# Sequence changes in a minibinder against a Lachnospiraceae Hpt domain-containing protein

The target was an Hpt domain-containing protein from Lachnospiraceae.

Target sequence: MTLQELYEKLGGNYEGILERFGKEERIQRFVLLFLKDDSYDLFLGEFEKQNISEAFRAIHTLKGVCMNLGFEALFAPVNEITEALRREDLQKGEEWKESLVSEYKRHIELIRKYERECHGC

Starting binder sequence: MLRERLVEALKELAERNNLTLTASEDGDEFTLEKQDNHYQIQIIVSFSNDESDALIFVSTKKKSRFYTYSGDDDEGDEEEVDRIVKEIEEIVEQ

A model of the two together, with the target as the first chain:
């Protein structure tokens, strides 16, 4: 699987990210490093404790990562939760949580599959 | 400007923490690192082609995390750079 094929499966914006950063090797490295980012796990933990301030910081980080990596399908639920928590609206954030969990798992599984198939990674 | 502000902050951070700073040939990517038997620290900063955004990855033996920075955001550039650098330095000190 190529990096472009991965982005097609993710529902991401490969052409936009390639234009923005100009080097596929850098994009590939950061996509694989996404597997090590802790902001998703931090968000879930803090959100379930109702620690709005910490949950907001975590999801806001994840939003910025999605924007910079062109993860448009994941960006959608991430952005909705970010704006809900900016308003301290826990109920609205909860409405988007399952969409976030589903989309994040899908991204992680596809990226791990890409990593396993990419021998020069 | 974002790039000049952040690059200056990275140089100061490297000096304060005795990290090796290298730049890519095209000047768009910077790596700060230190590795010995007790420590492993790597910070990768990659600027977008138009220099309006940066993607930052911080990695130690214990933690790995992205940070992002955009000059077109509604936050003040100087305040955001200072916050990111402070958070990075706290991770490095662990």
């Amino acid at each position: 699987m190529t990096l472009q094929e991965l982005y097609e499966k993710l529902g991401g914006n490969y052409e936009g990210i390639l234009e923005r950063f100009g080097k596929e090797e850098r994009i590939q490295r950061f996509v694989l490093l996404f597997l090590k980012d802790d902001s998703y796990d931090l968000f879930l933990g803090e959100f379930e404790k109702q620690n709005i301030s910490e949950a907001f910081r975590a999801i806001h980080t994840l939003k910025g990562v999605c924007m910079n990596l062109g993860f448009e399908a994941l960006f959608a639920p991430v952005n909705e939760i970010t704006e809900a928590l900016r308003r301290e609206d826990l109920q609205k954030g909860e409405e988007w949580k399952e969409s976030l969990v589903s989309e994040y798992k899908r991204h992680i599984e596809l990226i791990r599959k890409y990593e396993r198939e990419c021998h020069g990674c | 400007m974002l790039r000049e502000r952040l690059v200056e902050a990275l140089k100061e951070l490297a000096e304060r923490n005795n990290l090796t700073l290298t730049a890519s040939e095209d000047g768009d990517e910077f790596t700060l690192e230190k590795q010995d038997n007790h420590y492993q620290i790597q910070i990768i900063v990659s600027f977008s082609n138009d220099e309006s955004d940066a993607l930052i990855f911080v990695s130690t033996k214990k933690k790995s995390r992205f940070y992002t920075y955009s000059g077109d955001d509604d936050e003040g550039d100087e305040e955001e750079v200072d916050r990111i650098v402070k958070e990075i330095e706290e991770i490095v000190e662990q």

All structures and shifts in binding described here were computed, not measured.

## Trial 1: D28S and L55R

The binder's loop residue Asp28 grazed target Arg26, while Leu55, in strand 4, rested against target Phe30 and Leu69. For D28S with L55R, predicted affinity went down, and the starting design remained the parent sequence.

Ser28 hydrogen-bonded to Arg26. Arg55 kept Phe30 and reached target Phe21 and Asn68, but lost Leu69 and lay near target Arg20. Placing a positive charge in a hydrophobic patch, beside another arginine, probably hurt, although neither change was tested alone.

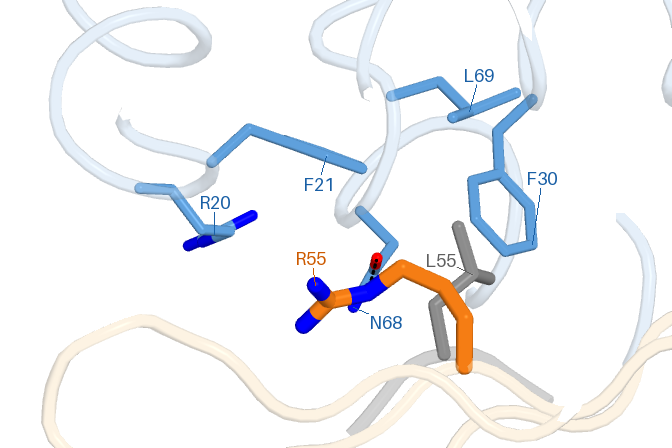
L55R among target Arg20, Phe21, Phe30, Asn68 and Leu69, with the old side chain gray, the new one orange and target residues blue. Here and below, any dashes link polar atoms that lie close in one sampled model; some don't hold up in repeat predictions, and the text doesn't count them.

## Trial 2: S64A and F66L

In strand 5, Ser64 touched target Lys36, and Phe66 sat among target Phe30, Leu33, Phe34, Asp37 and Val65. The binder was changed by S64A and F66L. What followed was an enhancement of predicted binding, and both changes entered the parent sequence.

Ala64 kept Lys36 and added a backbone-to-backbone hydrogen bond with target Asp38. Leu66 preserved the phenylalanine's contacts, including a backbone hydrogen bond to Asp37. Either the added bond or an easier fit of the smaller leucine could have helped.

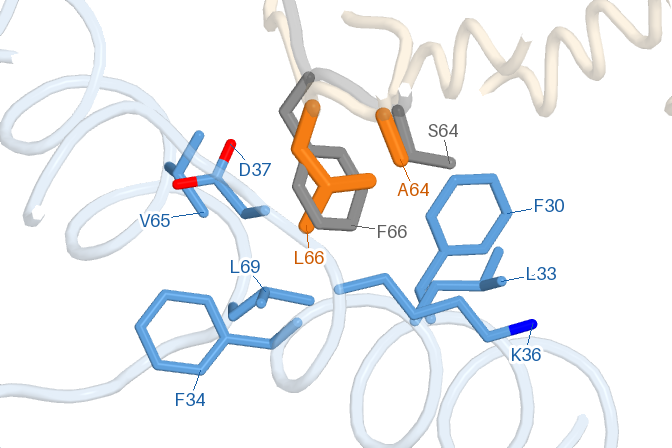
F66L and S64A with target Phe30, Leu33, Phe34, Lys36, Asp37 and Val65.

## Trial 3: I56Y

Binder Ile56, in strand 4, made only marginal contact with target Phe30. With I56Y, the binder was predicted to hold the target less firmly, so isoleucine stayed.

Tyr56 was equally peripheral, and binder Asp26 lost a salt bridge to target Lys23. Side chains alternate between the faces of a strand, and positions 55 and 57 faced the target. Position 56 therefore probably pointed into the binder's core, where tyrosine may have fitted poorly.

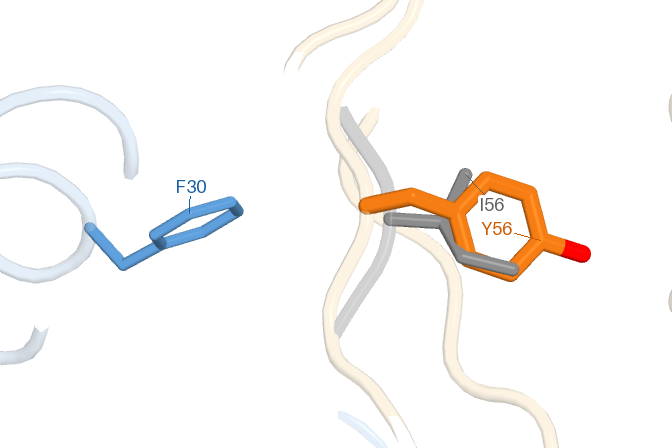
I56Y beside target Phe30.

## Trial 4: R65E and E87V

Arg65, in the binder's strand 5, formed a salt bridge with target Asp38 and touched target Thr61. Glu87, in its helix 2, just reached target Arg57. Predicted affinity fell for R65E with E87V, and the pair was discarded.

Glu65 only skirted target Asp37, Asp38 and Leu42, and Val87 made no lasting contact. Reversing the charge beside these aspartates likely replaced attraction with repulsion, though E87V may have contributed.

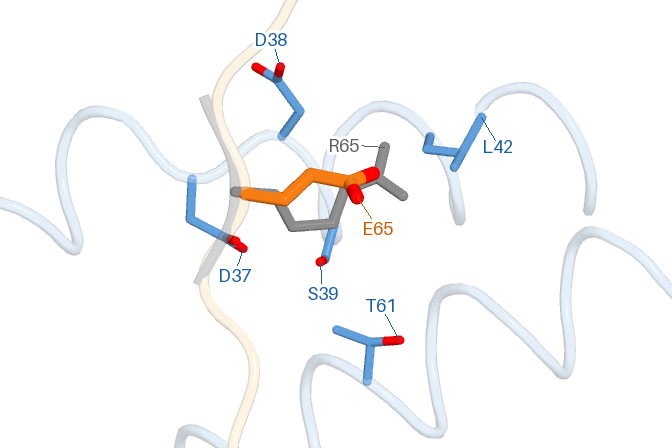
R65E with target Asp37, Asp38, Ser39, Leu42 and Thr61.

## Trial 5: R65P and E87A

The same binder residues, Arg65 paired with target Asp38 and Glu87 near target Arg57, were changed by R65P and E87A. The result was impaired binding in the model, and neither change was kept.

Ala87 had no stable partner, Pro65 scarcely met the target aspartates, and binder Ala64 lost its backbone bond to Asp38. Proline lacks both a charge and an amide hydrogen, so it may have distorted the strand besides removing the salt bridge.

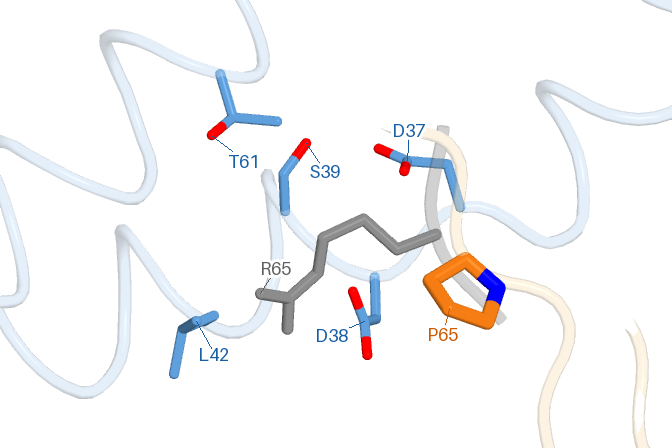
R65P with target Asp37, Asp38, Ser39, Leu42 and Thr61.

## Trial 6: I44R and R65M

Binder Ile44, in strand 3, lay against target Phe30, and Arg65 bridged to target Asp38. With I44R and R65M, the modelled binder held the target less firmly, leaving the parent sequence unchanged.

Arg44 still touched Phe30 but pressed against the like-charged target Arg29. Met65 contacted target Asp38 and Ser39 without an ion pair. Either could explain the decline. Every replacement of Arg65 had accompanied a setback, suggesting that its charge mattered, although none was tested alone.

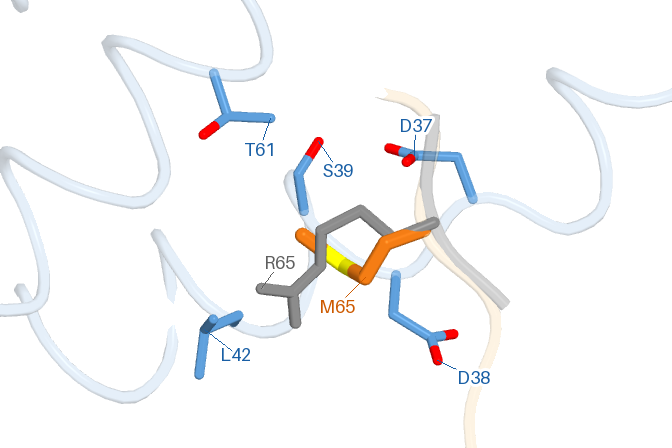
R65M with target Asp37, Asp38, Ser39, Leu42 and Thr61.

## Trial 7: S48N

Ser48, in a binder loop, leaned on target Phe21. For S48N, predicted affinity dropped, and serine was retained.

Asn48 still touched Phe21, but its neighbor Asn49 lost a hydrogen bond to the backbone of target Arg20. The larger side chain may have nudged the loop out of position.

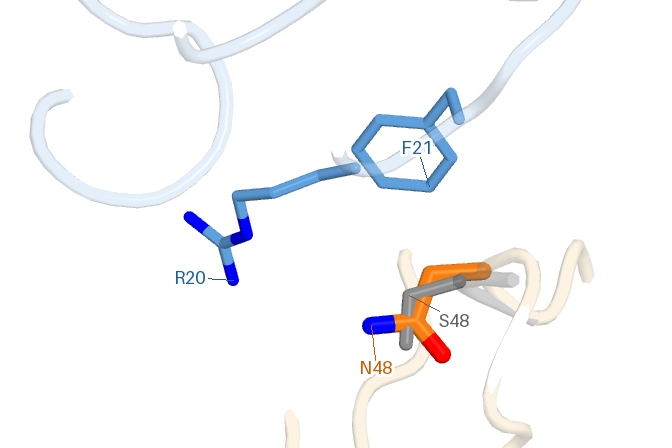
S48N beside target Arg20 and Phe21.

## Trial 8: E29K and I44T

Glu29, in strand 2, formed salt bridges with target Arg26 and Arg29, while Ile44 contacted target Phe30. The binder was changed by E29K and I44T. A severe impairment of predicted binding followed, and both were rejected.

Lys29 made no persistent target contact, whereas Thr44 touched Phe30 and target Leu33. Binder Asp28 picked up a salt bridge to Arg29, apparently too little to compensate. Charge reversal opposite the arginines was a likely cause, though threonine's polarity may have added to the cost.

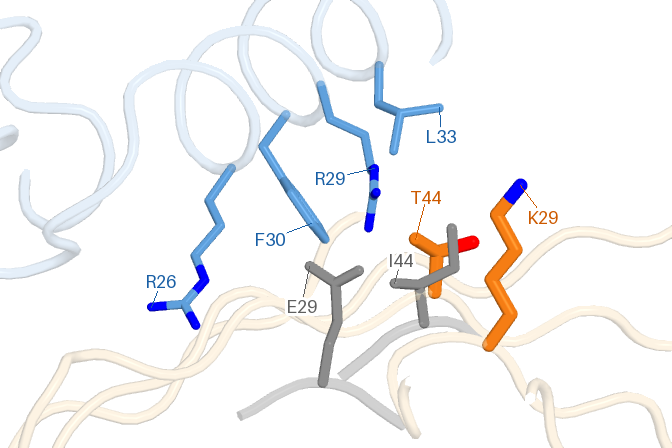
I44T and E29K with target Arg26, Arg29, Phe30 and Leu33.

## Trial 9: S46L and N49K

Binder Ser46, in strand 3, hydrogen-bonded to target Arg26 and touched target Phe30. The loop residue Asn49 bonded to the target backbone at Glu19 and Arg20. With S46L and N49K, the binder was predicted to hold the target more firmly, and this design became the parent sequence.

Leu46 gave up the hydrogen bond but nestled against target Phe21, Arg26 and Phe30. Lys49 kept the backbone-to-backbone bond with Arg20 and reached target Gly22. Leucine plausibly filled space between the aromatic rings, but its effect could not be separated from that of lysine.

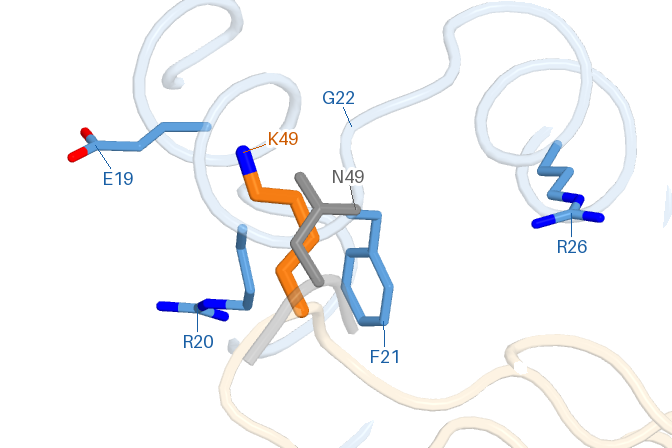
N49K with target Glu19, Arg20, Phe21, Gly22 and Arg26.

## Trial 10: D26Y and K49E

In the binder's loops, Asp26 formed salt bridges with target Lys23 and Arg26, and Lys49 lay along target Arg20, Phe21 and Gly22. After D26Y and K49E, computed binding was impaired, and the parent sequence stood.

Tyr26 touched Lys23 but could form no ion pair, and binder Ser24 lost its hydrogen bond to Arg26. Glu49 retained the lysine's contacts, making the missing charge at position 26 the more visible, though unproven, explanation.

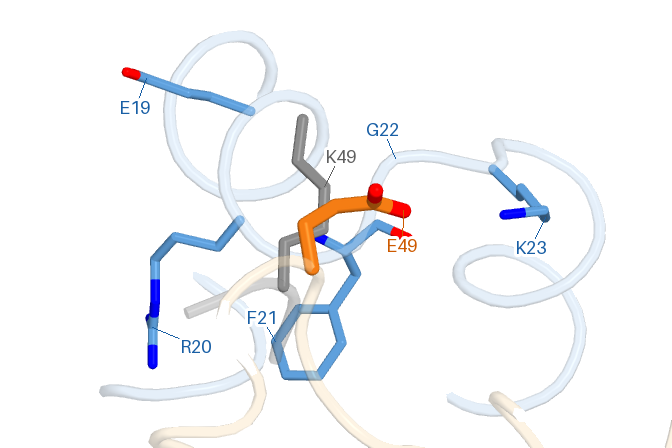
K49E with target Glu19, Arg20, Phe21, Gly22 and Lys23.

## Trial 11: Y69L

Binder Tyr69, in strand 5, had no consistent contact with the target. For Y69L, predicted affinity went up, and the change joined the parent sequence.

The new leucine had no such contact either, and binder Glu29 lost its salt bridge to target Arg26. The contacts did not explain the gain; better packing within the binder was one possibility.

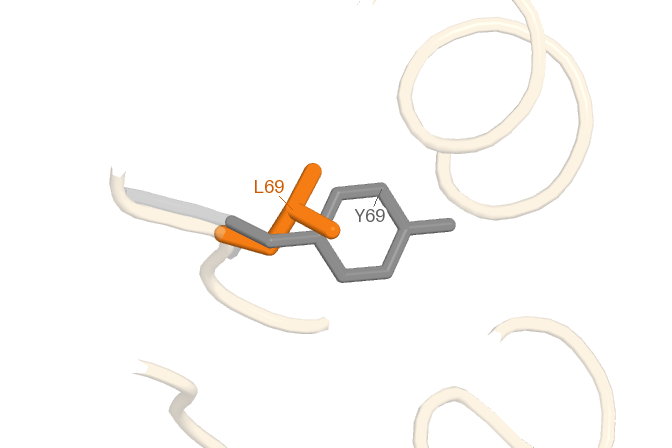
Y69L, with no target residue near enough to be drawn.

## Trial 12: S48E and I56A

The binder's loop residue Ser48 touched target Phe21, and Ile56, in strand 4, brushed target Phe30. With S48E and I56A, the binder was expected to hold the target far less firmly, and neither was carried forward.

The binder could not be placed reliably on the target, so new contacts could not be assigned. A crowded loop or a cavity in the core would each fit the earlier trials at these positions, but both remained conjecture.

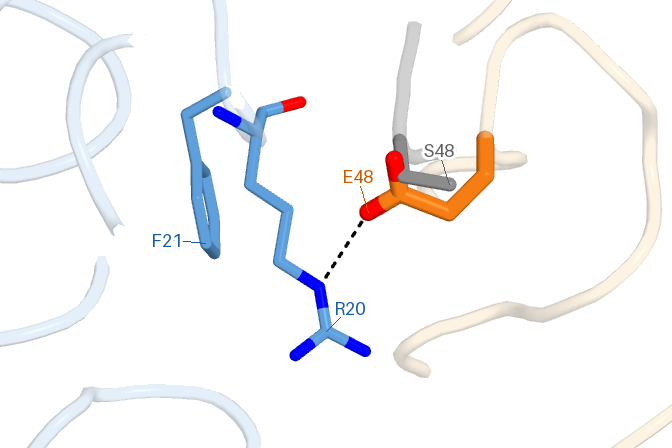
S48E with target Arg20 and Phe21.

## Trial 13: D36E

Binder Asp36, in strand 2, had no regular partner on the target. Predicted affinity stayed flat for D36E, which was not adopted.

Glu36 also found no partner, as might be expected of a conservative change outside the interface. The salt bridge from binder Glu29 to target Arg26 returned without evident benefit.

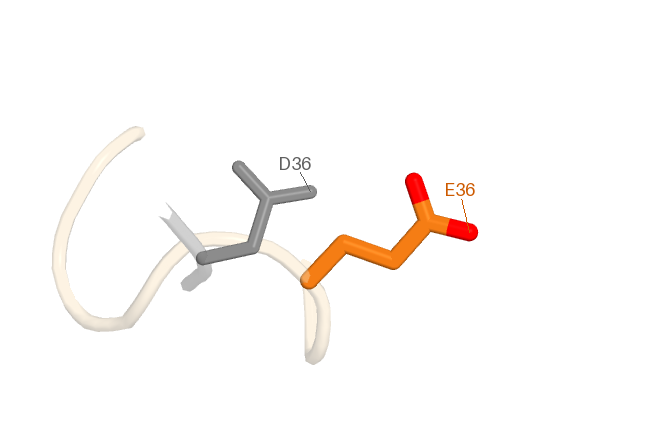
D36E, with no target residue within drawing distance.

## Trial 14: T68S and S70N

In strand 5, Thr68 rested on target Gly64, Val65 and Asn68, while Ser70 grazed that asparagine. The binder was changed by T68S and S70N. No net effect on predicted binding followed, and the parent sequence was retained.

Ser68 kept the packing and hydrogen-bonded to Asn68 and the Gly64 backbone. Asn70 also bonded to Asn68 and touched target Met67. Polar groups must shed water to pair up, so the added bonds may only have repaid that cost.

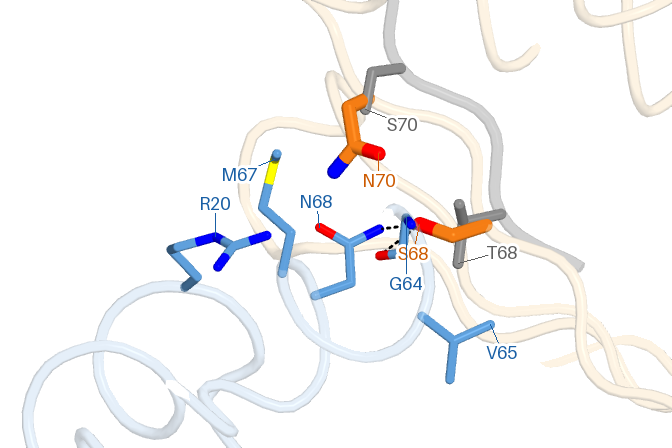
T68S and S70N with target Arg20, Gly64, Val65, Met67 and Asn68.

## Trial 15: L66F

Binder Leu66, in strand 5, sat among target Phe30, Phe34, Asp37 and Val65. With L66F, which restored the starting residue, the modelled binder held the target much less firmly, so leucine stayed.

Phe66 kept those contacts and added target Leu33, but binder Leu55 lost target Phe21, and binder Tyr67 lost target Thr61. The bulkier ring may have propped the surfaces apart. This isolated reversal suggested that leucine had contributed to the gain in trial 2.

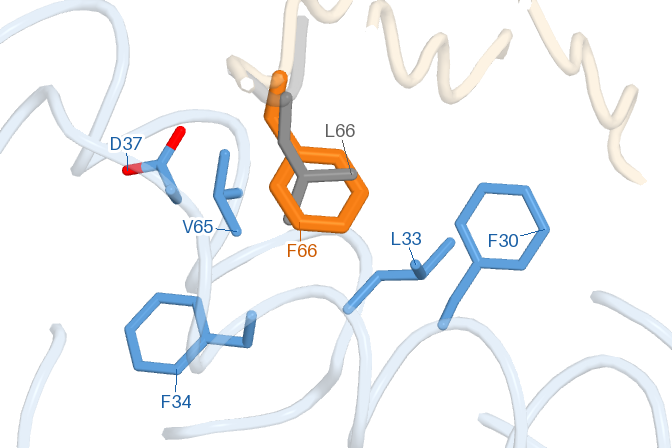
L66F with target Phe30, Leu33, Phe34, Asp37 and Val65.

## Trial 16: D53A and E78Q

Asp53, in the binder's strand 4, formed a salt bridge with target Arg20, while Glu78, in its helix 2, made no sustained target contact. For D53A with E78Q, predicted affinity was level, and neither was kept.

Ala53 only brushed Arg20, and Gln78 remained unengaged. Binder Thr68 and Ser70 gained hydrogen bonds to target Asn68. The lost salt bridge was perhaps worth little, or was offset by these adjustments.

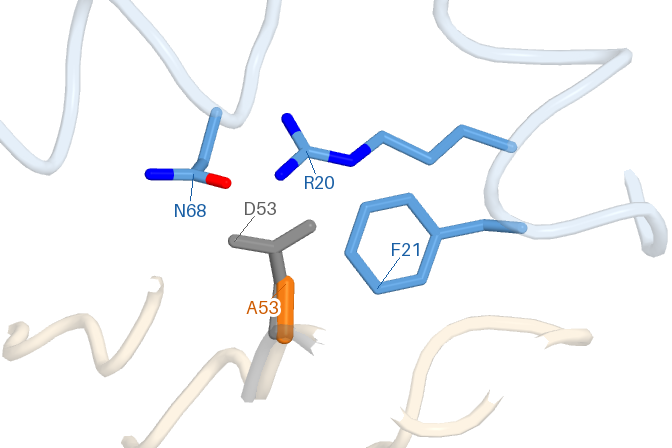
D53A with target Arg20, Phe21 and Asn68.

## Trial 17: K49Q and S70T

The binder's loop residue Lys49 bonded to the target backbone at Glu19 and Arg20, and Ser70, in strand 5, lightly touched target Asn68. The changes K49Q and S70T had no net effect on computed binding and were set aside.

Gln49 preserved those bonds, and Thr70 stayed marginal, suggesting that position 49 did not need a positive charge. Binder Asp53 lost its salt bridge to Arg20, again without an overall penalty.

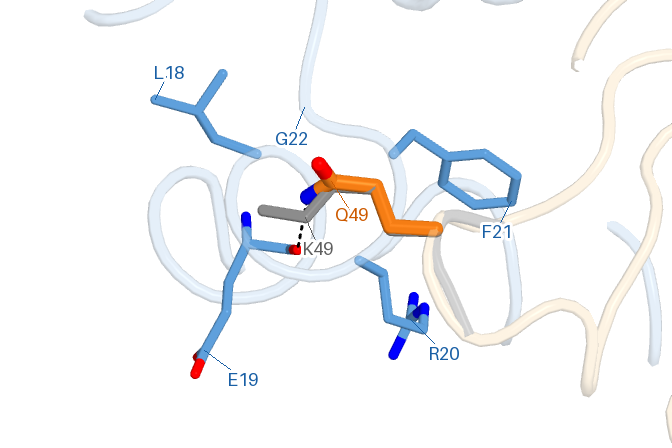
K49Q with target Leu18, Glu19, Arg20, Phe21 and Gly22.

## Trial 18: M1S and I44Q

The binder's N-terminal Met1 had no lasting target contact, whereas Ile44, in strand 3, lay against target Phe30. With M1S and I44Q, the binder was predicted to hold the target far less firmly, and both were discarded.

Ser1 remained unengaged. Gln44 left Phe30 and hydrogen-bonded to target Arg29, while binder Ser24, Asp26 and Leu55 each lost an interaction. Every more polar replacement of Ile44 had accompanied a decline, suggesting a need for hydrophobic packing, though a second change was always present.

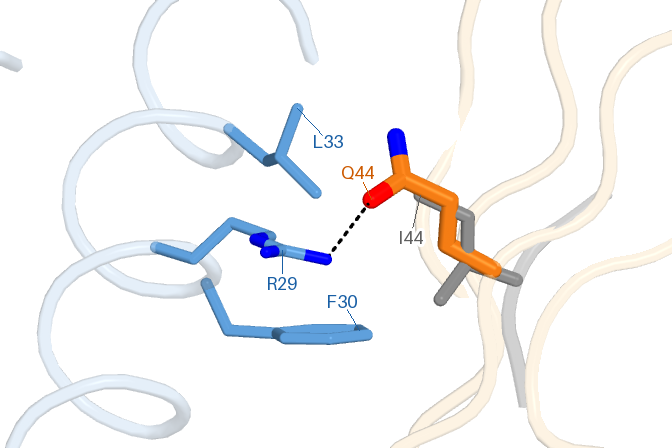
I44Q with target Arg29, Phe30 and Leu33.

## The design with S46L, N49K, S64A, F66L and Y69L

The best design was the parent sequence established in trial 11. Its interface was modelled with confidence, and its predicted binding was far better than that of the starting design.

Final binder sequence: MLRERLVEALKELAERNNLTLTASEDGDEFTLEKQDNHYQIQIIVLFSKDESDALIFVSTKKKARLYTLSGDDDEGDEEEVDRIVKEIEEIVEQ

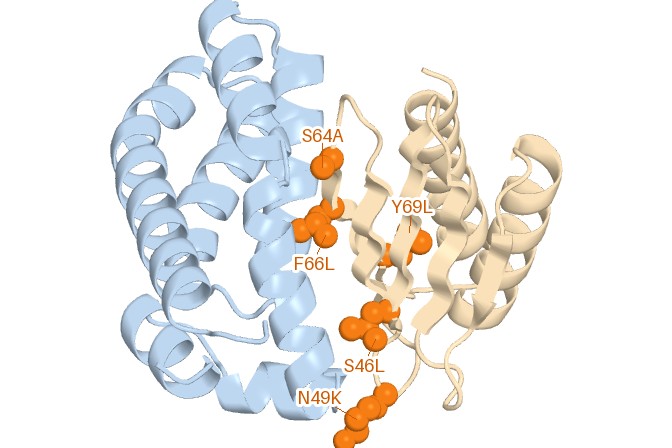
The final complex, with the target pale blue, the binder pale orange and side chains that differ from the start as orange spheres.

## What the target wanted from a binder

The predictions favored a hydrophobic sheet face, with binder Ile44, Leu46, Leu55 and Leu66 gathered around target Phe30 and extending to target Phe21 and Phe34. The clearest preference was for leucine over phenylalanine at position 66.

Around this patch, they favored complementary charges: binder Asp26 and Glu29 opposite target Lys23, Arg26 and Arg29, and binder Arg65 opposite target Asp38, although this evidence came from paired changes. Backbone hydrogen bonds from binder positions 49, 64 and 66 also joined the chains. Single changes favored the small serine at binder position 48 and, despite little or no target contact, isoleucine at 56 and leucine at 69.

The predictions argued against polar or charged residues in the hydrophobic patch, like charges facing each other, and proline at position 65. Extra hydrogen bonds around target Asn68 brought no predicted gain, so fit and chemical match appeared to matter more than simply adding contacts.